Substitutions in a minibinder against endoribonuclease YbeY

The target is endoribonuclease YbeY from a Planctomycetota bacterium.

Target sequence: MTIAIANRQTLAPLDTKALRSLCRSILRAHGTEANLSLCYVDDAAIRALNAQYHHRDAPTDVLAFPLDDPQDPAAPPQDRVLGDVVVSVQTALAQARRRRIPLARELALYTAHGLLHLLGYDDHTPAQRRAMRRAERAALAAARLL

Starting binder sequence: MKAKIERDENGRRYLRLTREELAELERENPNLPVFEDVDDDDPNVAYVRLDVGGRPRLIRVEIED

Structure prediction before any mutation:
């Protein structure tokens, strides 16, 4: 499985090996074999994508675009793309400073959040939000970011 | 350019493009991001998202110089 990364911002350096390792750990924990794409952008780019695809009217720190069903027999494992995760590094920087935590932890949280959406988690109800937060904490703990 | 998507011995879809051809593909398709940071750290490999048979696929690009 391929985790392909595009860096489209110059605000901060990325540890893309750590971000890729985080995503592999999440996929393994969920028994999923599929390709994944990650895109790290500024606020202007993610706002444009949010407006274009109408996923939410509110400002956003992460977008997830589902593509293949991970169990789709018409898409063999080497062809399956779970989806795209787009993360604003600009938002992550601002929030990490406000919360006085490392940028790497905030980026990992946004990346994990987007990937968990592609895996079928949601955050519309209180029960869904609790399940999402538990999965996020497990992912960050496994990556030694808590 | 009209490079042909092929399959390797493991059934993986790929293209062979020069760097100029890859840059033109990105310019012609501003919504198709190019992913340069890949697992094997090969500077001559990238991925692009293209529609194949009506489905988005991540296509390996082997960059020719």
């Amino acid at each position: 499985m391929t985790i392909a990364i595009a860096n489209r911002q110059t605000l901060a350096p990325l540890d893309t090996k750590a971000l890729r390792s985080l995503c592999r750990s999440i996929l393994r924990a969920h028994g999923t074999e599929a390709n994944l794409s990650l895109c790290y952008v500024d606020d202007a780019a993610i706002r444009a994508l949010n407006a274009q695809y109408h996923h939410r009217d509110a400002p956003t720190d992460v977008l997830a675009f589902p593509l293949d069903d991970p169990q789709d027999p018409a898409a063999p494992p080497q062809d399956r793309v779970l989806g795209d995760v787009v993360v604003s590094v600009q938002t992550a920087l601002a929030q990490a400073r406000r919360r006085r935590i490392p940028l790497a932890r905030e980026l990992a949280l946004y990346t994990a959040h987007g990937l968990l959406h592609l895996l079928g988690y949601d955050d519309h109800t209180p029960a869904q939000r609790r399940a999402m937060r538990r999965a996020e904490r497990a992912a960050l703990a496994a990556a030694r970011l808590l | 350019m009209k490079a042909k998507i092929e399959r390797d011995e493991n059934g993986r879809r790929y293209l062979r493009l020069t760097r100029e051809e890859l840059a033109e593909l990105e310019r012609e398709n501003p919504n198709l991001p190019v992913f340069e940071d890949v697992d094997d750290d090969d500077p001559n490999v990238a991925y692009v998202r293209l529609d194949v048979g009506g489905r988005p696929r991540l296509i390996r690009v082997e960059i020719e110089d």

However believable they seem, all the structures and binding effects described here are computed predictions, not measurements.

1. What happens when R49K exchanges one positive side chain for another in the binder's fourth strand? Prediction: The variant ranks better than the starting design. R49 forms a salt bridge with target D84, and lysine keeps that pairing. Its more compact charged group may fit the site more easily than arginine's broad guanidinium, but the contacts themselves do not explain the gain. This variant becomes the template, the best design so far, on which further substitutions are made.

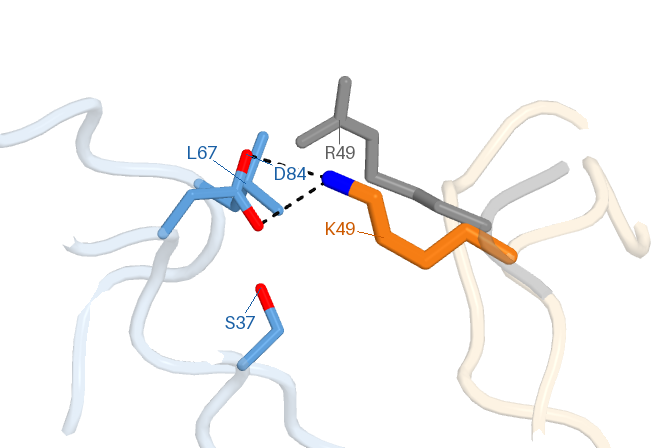
R49K is shown with the old side chain in gray, the new one in orange, and target S37, L67 and D84 in blue. These views use one predicted model apiece and draw its polar contacts as dashes; some don't hold up in repeat predictions, and the text doesn't count them.

2. How does the binder respond to D39N, which removes a negative charge from the loop after its third strand? Prediction: The substitution is predicted to diminish binding. D39 rests against target R20 and forms a salt bridge with target R24, both in a helix. Asparagine, similar in size but neutral, only grazes R20. Backbone hydrogen bonds from binder E36 to target I5 and from binder D37 to target R20 also disappear, suggesting that the charge helps hold the neighboring strand in place.

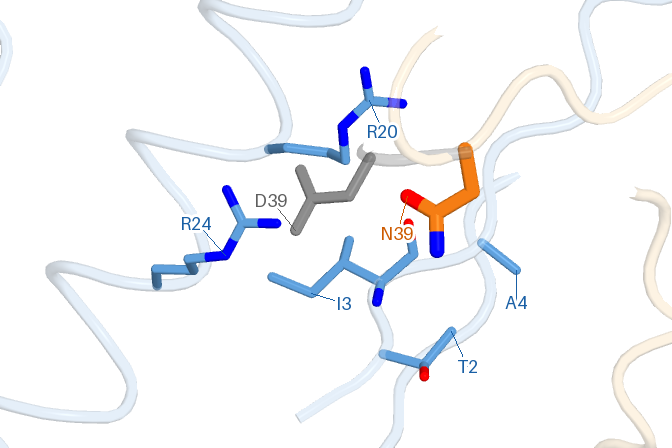
D39N is shown with target R20, R24 and the stretch from T2 to A4.

3. What does L58E do by placing a charge in the binder's fifth strand? Prediction: The variant ranks far worse than the template. In the template, L58 makes a nonpolar contact with target A4. With glutamate, the binder cannot be placed reliably on the target, so there are no new contacts to interpret. One likely cost is that a carboxylate would have to shed water to occupy a site suited to leucine.

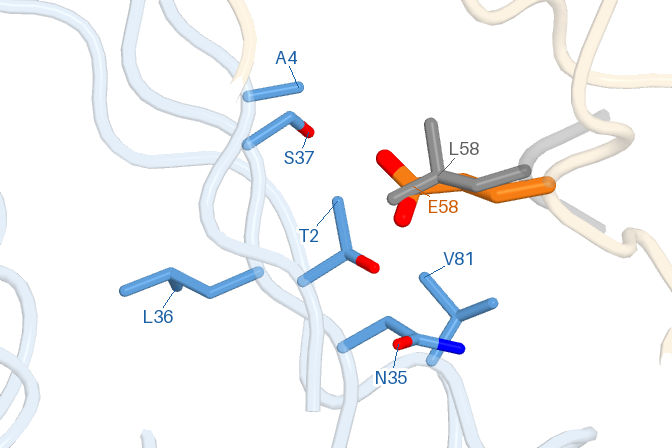
L58E appears with nearby target residues, including A4, N35 and V81.

4. Suppose F35L replaces an aromatic ring in the binder's third strand with a branched aliphatic group: what follows? Prediction: The predicted effect is negative. F35 lies across target strand residues A4, I5, A6 and S37, whereas leucine reaches only A4 and A6. Binder D37 also loses its backbone hydrogen bond to target R20. Hydrophobicity alone seems insufficient here, probably because a broad, flat ring covers these small target side chains more fully.

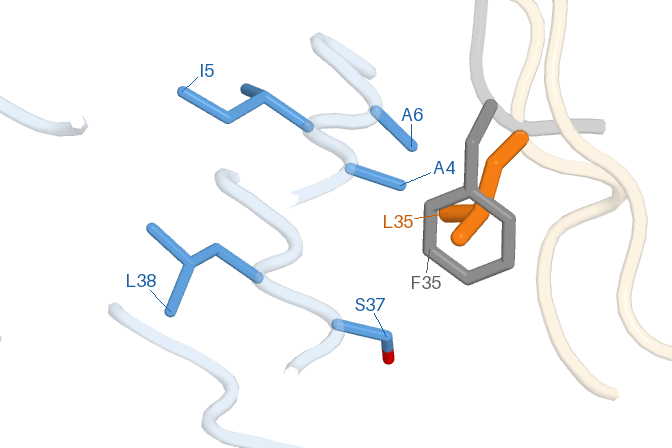
F35L is shown against target A4, I5, A6, S37 and L38.

5. What about Y47V, which trades a ring for a small branched side chain in the binder's fourth strand? Prediction: This substitution is predicted to boost binding. Y47 contacts target T2 and A4, while valine retains only A4, so added contact does not explain the gain. Valine favors strand conformations and may steady the binder, or its smaller size may let neighboring residues settle more comfortably. Y47V joins R49K in the template.

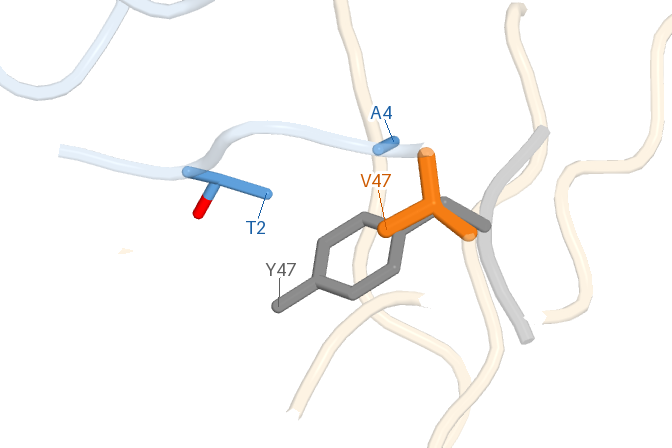
Y47V is shown beside target T2 and A4.

6. Does adding a hydroxyl to the binder's ring through F35Y change anything? Prediction: The variant ranks about the same as the template. Tyrosine preserves phenylalanine's packing against target A4, I5, A6 and S37 and adds a hydrogen bond to S37. A new hydrogen bond need not bring a net gain, since both partners may give up bonds to water to form it. The template keeps F35.

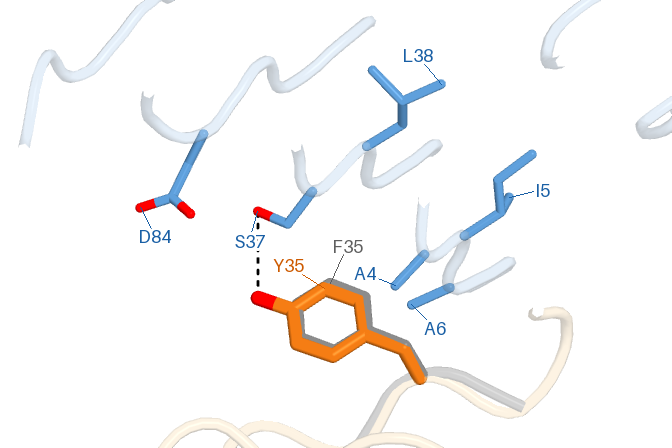
F35Y is shown with target A4 to A6, S37, L38 and D84.

7. How does D37Y fare, putting a large aromatic residue in place of a small acid in the binder's third strand? Prediction: It ranks worse. D37 pairs backbone to backbone with target I5, nestles against I5 and T16, and hydrogen bonds to T16. It also holds target R20 through a salt bridge and a backbone hydrogen bond. Tyrosine makes no lasting target contact, and binder E36 loses its hydrogen bond to the backbone of target N7. Aspartate appears well suited to linking the target's strand and helix.

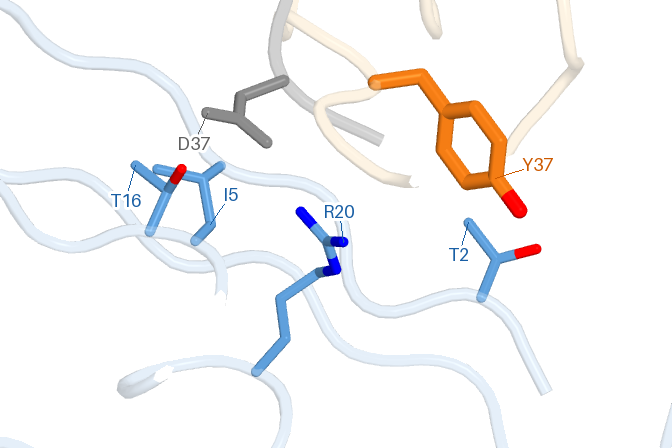
D37Y appears with target T2, I5, T16 and R20.

8. What comes of N31L/F35Y, which combines a leucine in a binder loop with the tyrosine tried earlier? Prediction: The predicted effect is positive. Binder position 31 has no persistent contact with the target as either asparagine or leucine. Y35 again keeps the ring's packing and adds a hydrogen bond to target S37. Because F35Y alone is neutral on this same template, N31L seems to contribute, by itself or together with the tyrosine, though the contacts do not show how. Both substitutions enter the template.

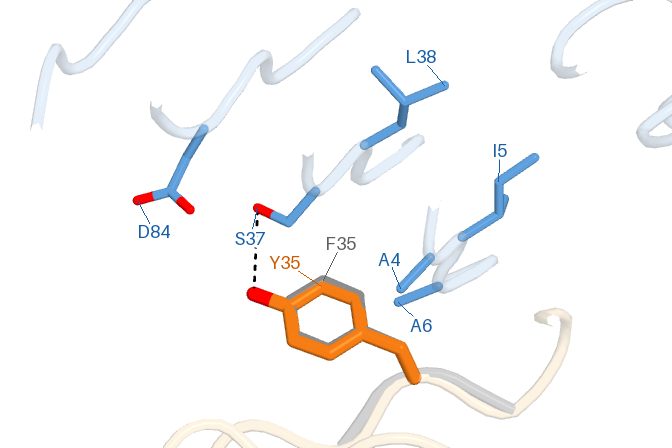
The F35Y substitution of this pair is shown with target residues including A4, I5, A6 and S37.

9. What is the effect of R55W, which swaps a positive charge for a large ring system in the binder's fifth strand? Prediction: It is predicted to diminish binding sharply. R55 forms a salt bridge with D72 in a target loop. Tryptophan instead leans on target L67 and hydrogen bonds to target D68, while binder V38 loses its backbone hydrogen bond to target R20. The new contacts apparently cannot replace what arginine offers this acidic loop.

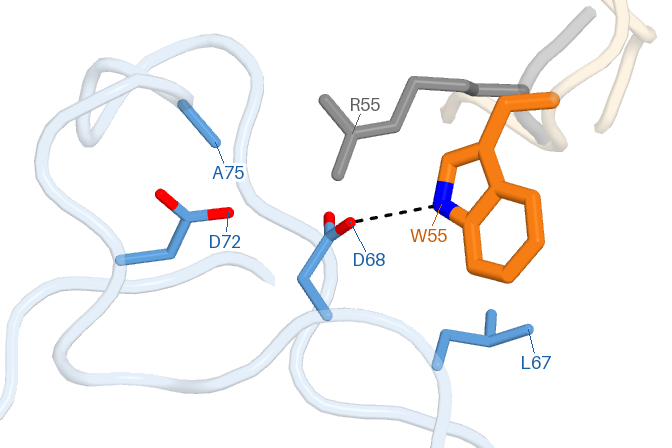
R55W is shown with target L67, D68, D72 and A75.

10. Does E64V, in the loop at the binder's C-terminal end, make a difference? Prediction: The variant ranks far worse. Neither glutamate nor valine holds a contact with the target, so the interface contacts leave this result unexplained. Replacing a charge with a hydrophobic group might affect the binder's own fold or its overall electrostatics, but that is conjecture.

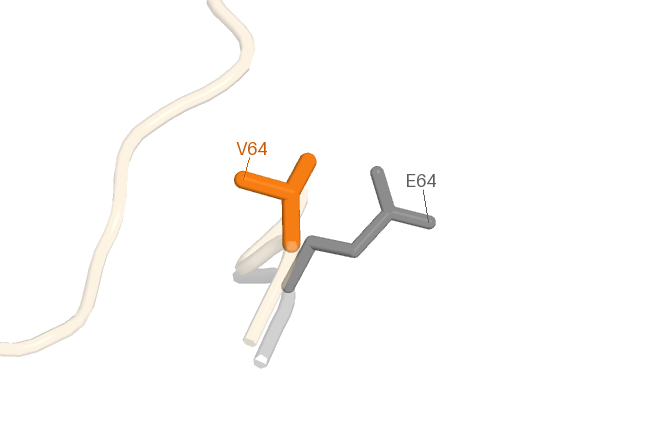
E64V is shown with the old binder laid onto the new pose and no target residue near enough to draw.

11. What happens with R55K, the same exchange made earlier at binder position 49? Prediction: The predicted effect is strongly negative. Lysine loses arginine's salt bridge with target D72 and merely brushes D68 and D72. Elsewhere, binder D39 and D41 gain salt bridges with target R24 and K17, respectively. However, binder E36 loses its hydrogen bonds to the backbone of target I5 and N7, and binder V38 comes away from target A4. Together with R55W, this suggests that the site needs arginine's reach and guanidinium shape, beyond bulk or charge alone.

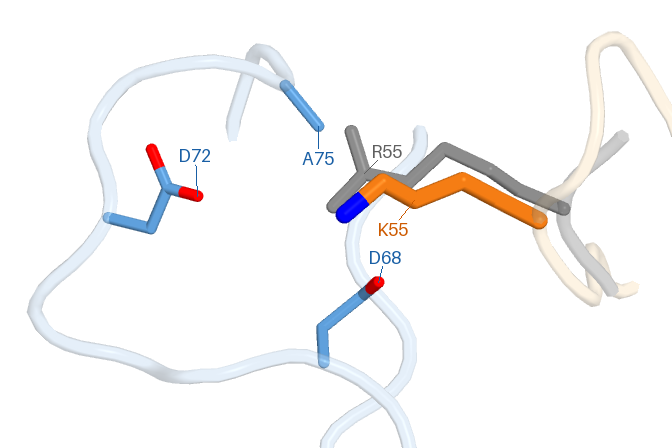
R55K appears alongside target D68, D72 and A75.

12. How does the binder take K2E/D37Y, a charge reversal near its N-terminus combined with tyrosine at position 37? Prediction: The pair ranks far worse than the template. Binder position 2 has no stable target contact before or after. Y37 gives up aspartate's bonds to target I5, T16 and R20 and only skims T2 and R20. Binder E36 loses its bonds to target N7 and R8, and binder D40 loses its salt bridge with R20. Variant 7 makes D37Y a likely contributor, but the template has changed since then and the share of K2E is unknown.

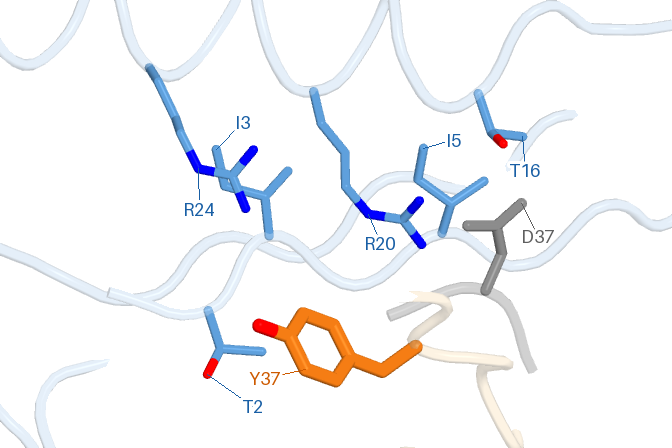
The D37Y substitution of this pair is shown with target residues including T2, I5, T16 and R20.

13. What if E36Q/D40Q turns two binder acids, in the third strand and the following loop, into neutral amides? Prediction: Together they are predicted to diminish binding greatly. Q36 keeps the backbone pairing with target I5 but loses glutamate's packing against A6, its hydrogen bond to N7 and its salt bridge with R8. Q40 lets go of target K17 and R20. Even the unchanged binder D37 loses its hold on target I5 and its hydrogen bond to T16. These acids may support one another's positioning, although neither substitution can be singled out.

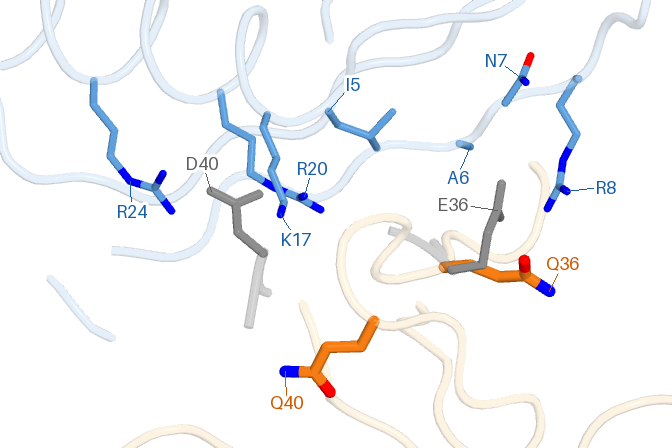
E36Q/D40Q is shown with target I5 to R8, K17, R20 and R24.

14. Where does D37Q rank, with a side chain that is still polar but longer and uncharged? Prediction: It ranks far worse. Of aspartate's contacts with target I5, T16 and R20, only the backbone hydrogen bond to R20 survives. Binder D41 gains a salt bridge with target K17, but binder E36 loses its bonds to target N7 and R8, and binder D40 its salt bridge with R20. Polarity alone does not seem to replace a short, negatively charged side chain.

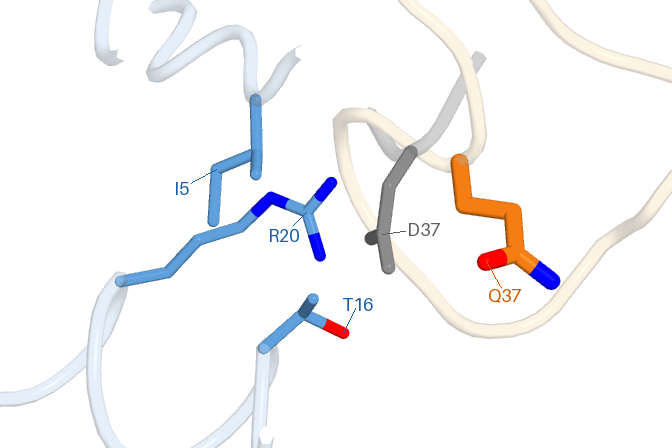
D37Q is shown near target I5, T16 and R20.

15. And what of D37M, which offers the same site a flexible, nonpolar side chain? Prediction: The predicted effect is negative and large. Methionine makes only glancing contact with target R20 in place of aspartate's network. Binder E36 again loses its bonds to target N7 and R8, and binder V38 no longer rests on target A4. Tyrosine, glutamine and methionine are all larger than aspartate and all neutral, so size, charge or both could underlie their shared losses.

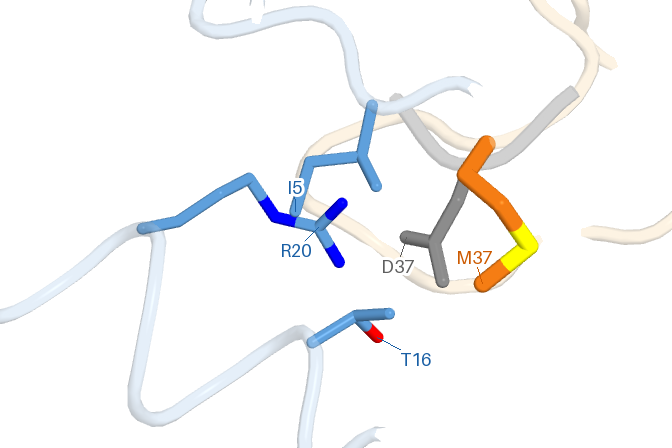
D37M appears with target I5, T16 and R20.

16. What does L58T do, bringing a small, polar, strand-favoring residue into the binder's fifth strand? Prediction: It is predicted to diminish binding severely. In the current template, L58 sits against target N35 and V81. With threonine, no dependable arrangement of the complex emerges. Since neutral threonine and charged glutamate both fare badly, the common cause is plausibly the loss of leucine's nonpolar bulk, whether it serves the interface, the binder's fold or both.

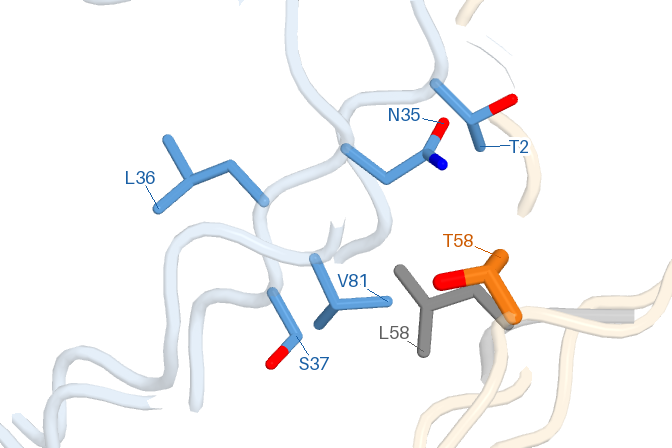
L58T is shown with target T2, N35, L36, S37 and V81.

The best design overall is variant 8, which carries N31L/F35Y/Y47V/R49K. It ranks far better than the starting design, and its interface is predicted with confidence.

Final binder sequence: MKAKIERDENGRRYLRLTREELAELERENPLLPVYEDVDDDDPNVAVVKLDVGGRPRLIRVEIED

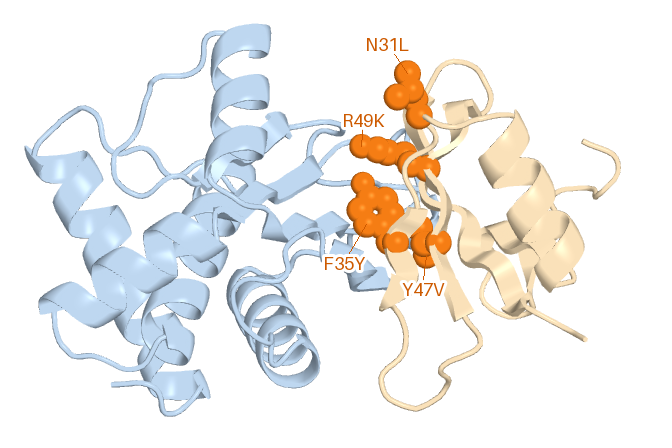
The whole final complex is shown with the target in pale blue, the binder in pale orange, and the side chains that differ from the start as orange spheres.

What, then, does this target want from a binder? The predictions favor a strand that pairs with the backbone of target I5 and presents an aromatic ring followed by acids. At binder position 35, phenylalanine or tyrosine covers target A4, I5, A6 and S37. Glutamate at 36 engages target N7 and R8, and aspartate at 37 links target I5, T16 and R20. An acidic loop after that strand complements the basic helix bearing target K17, R20 and R24.

Elsewhere on the binder, the predictions favor arginine at 55 for target D72 and leucine at 58 beside target N35 and V81. Valine is preferred to tyrosine at 47, and lysine to arginine at 49, opposite target D84. Binder R7, R13 and R57 meet the target's acidic D79 or D68, and binder P56 rests on target L67, though no variant tests these positions.

The predictions argue against neutralizing the binder's acidic stretch, putting larger neutral residues at 37, replacing the ring at 35 with leucine, making 58 polar, or exchanging R55 even for lysine. They also favor keeping binder L31 alongside Y35, and retaining E64, although neither L31 nor E64 has a lasting contact with the target.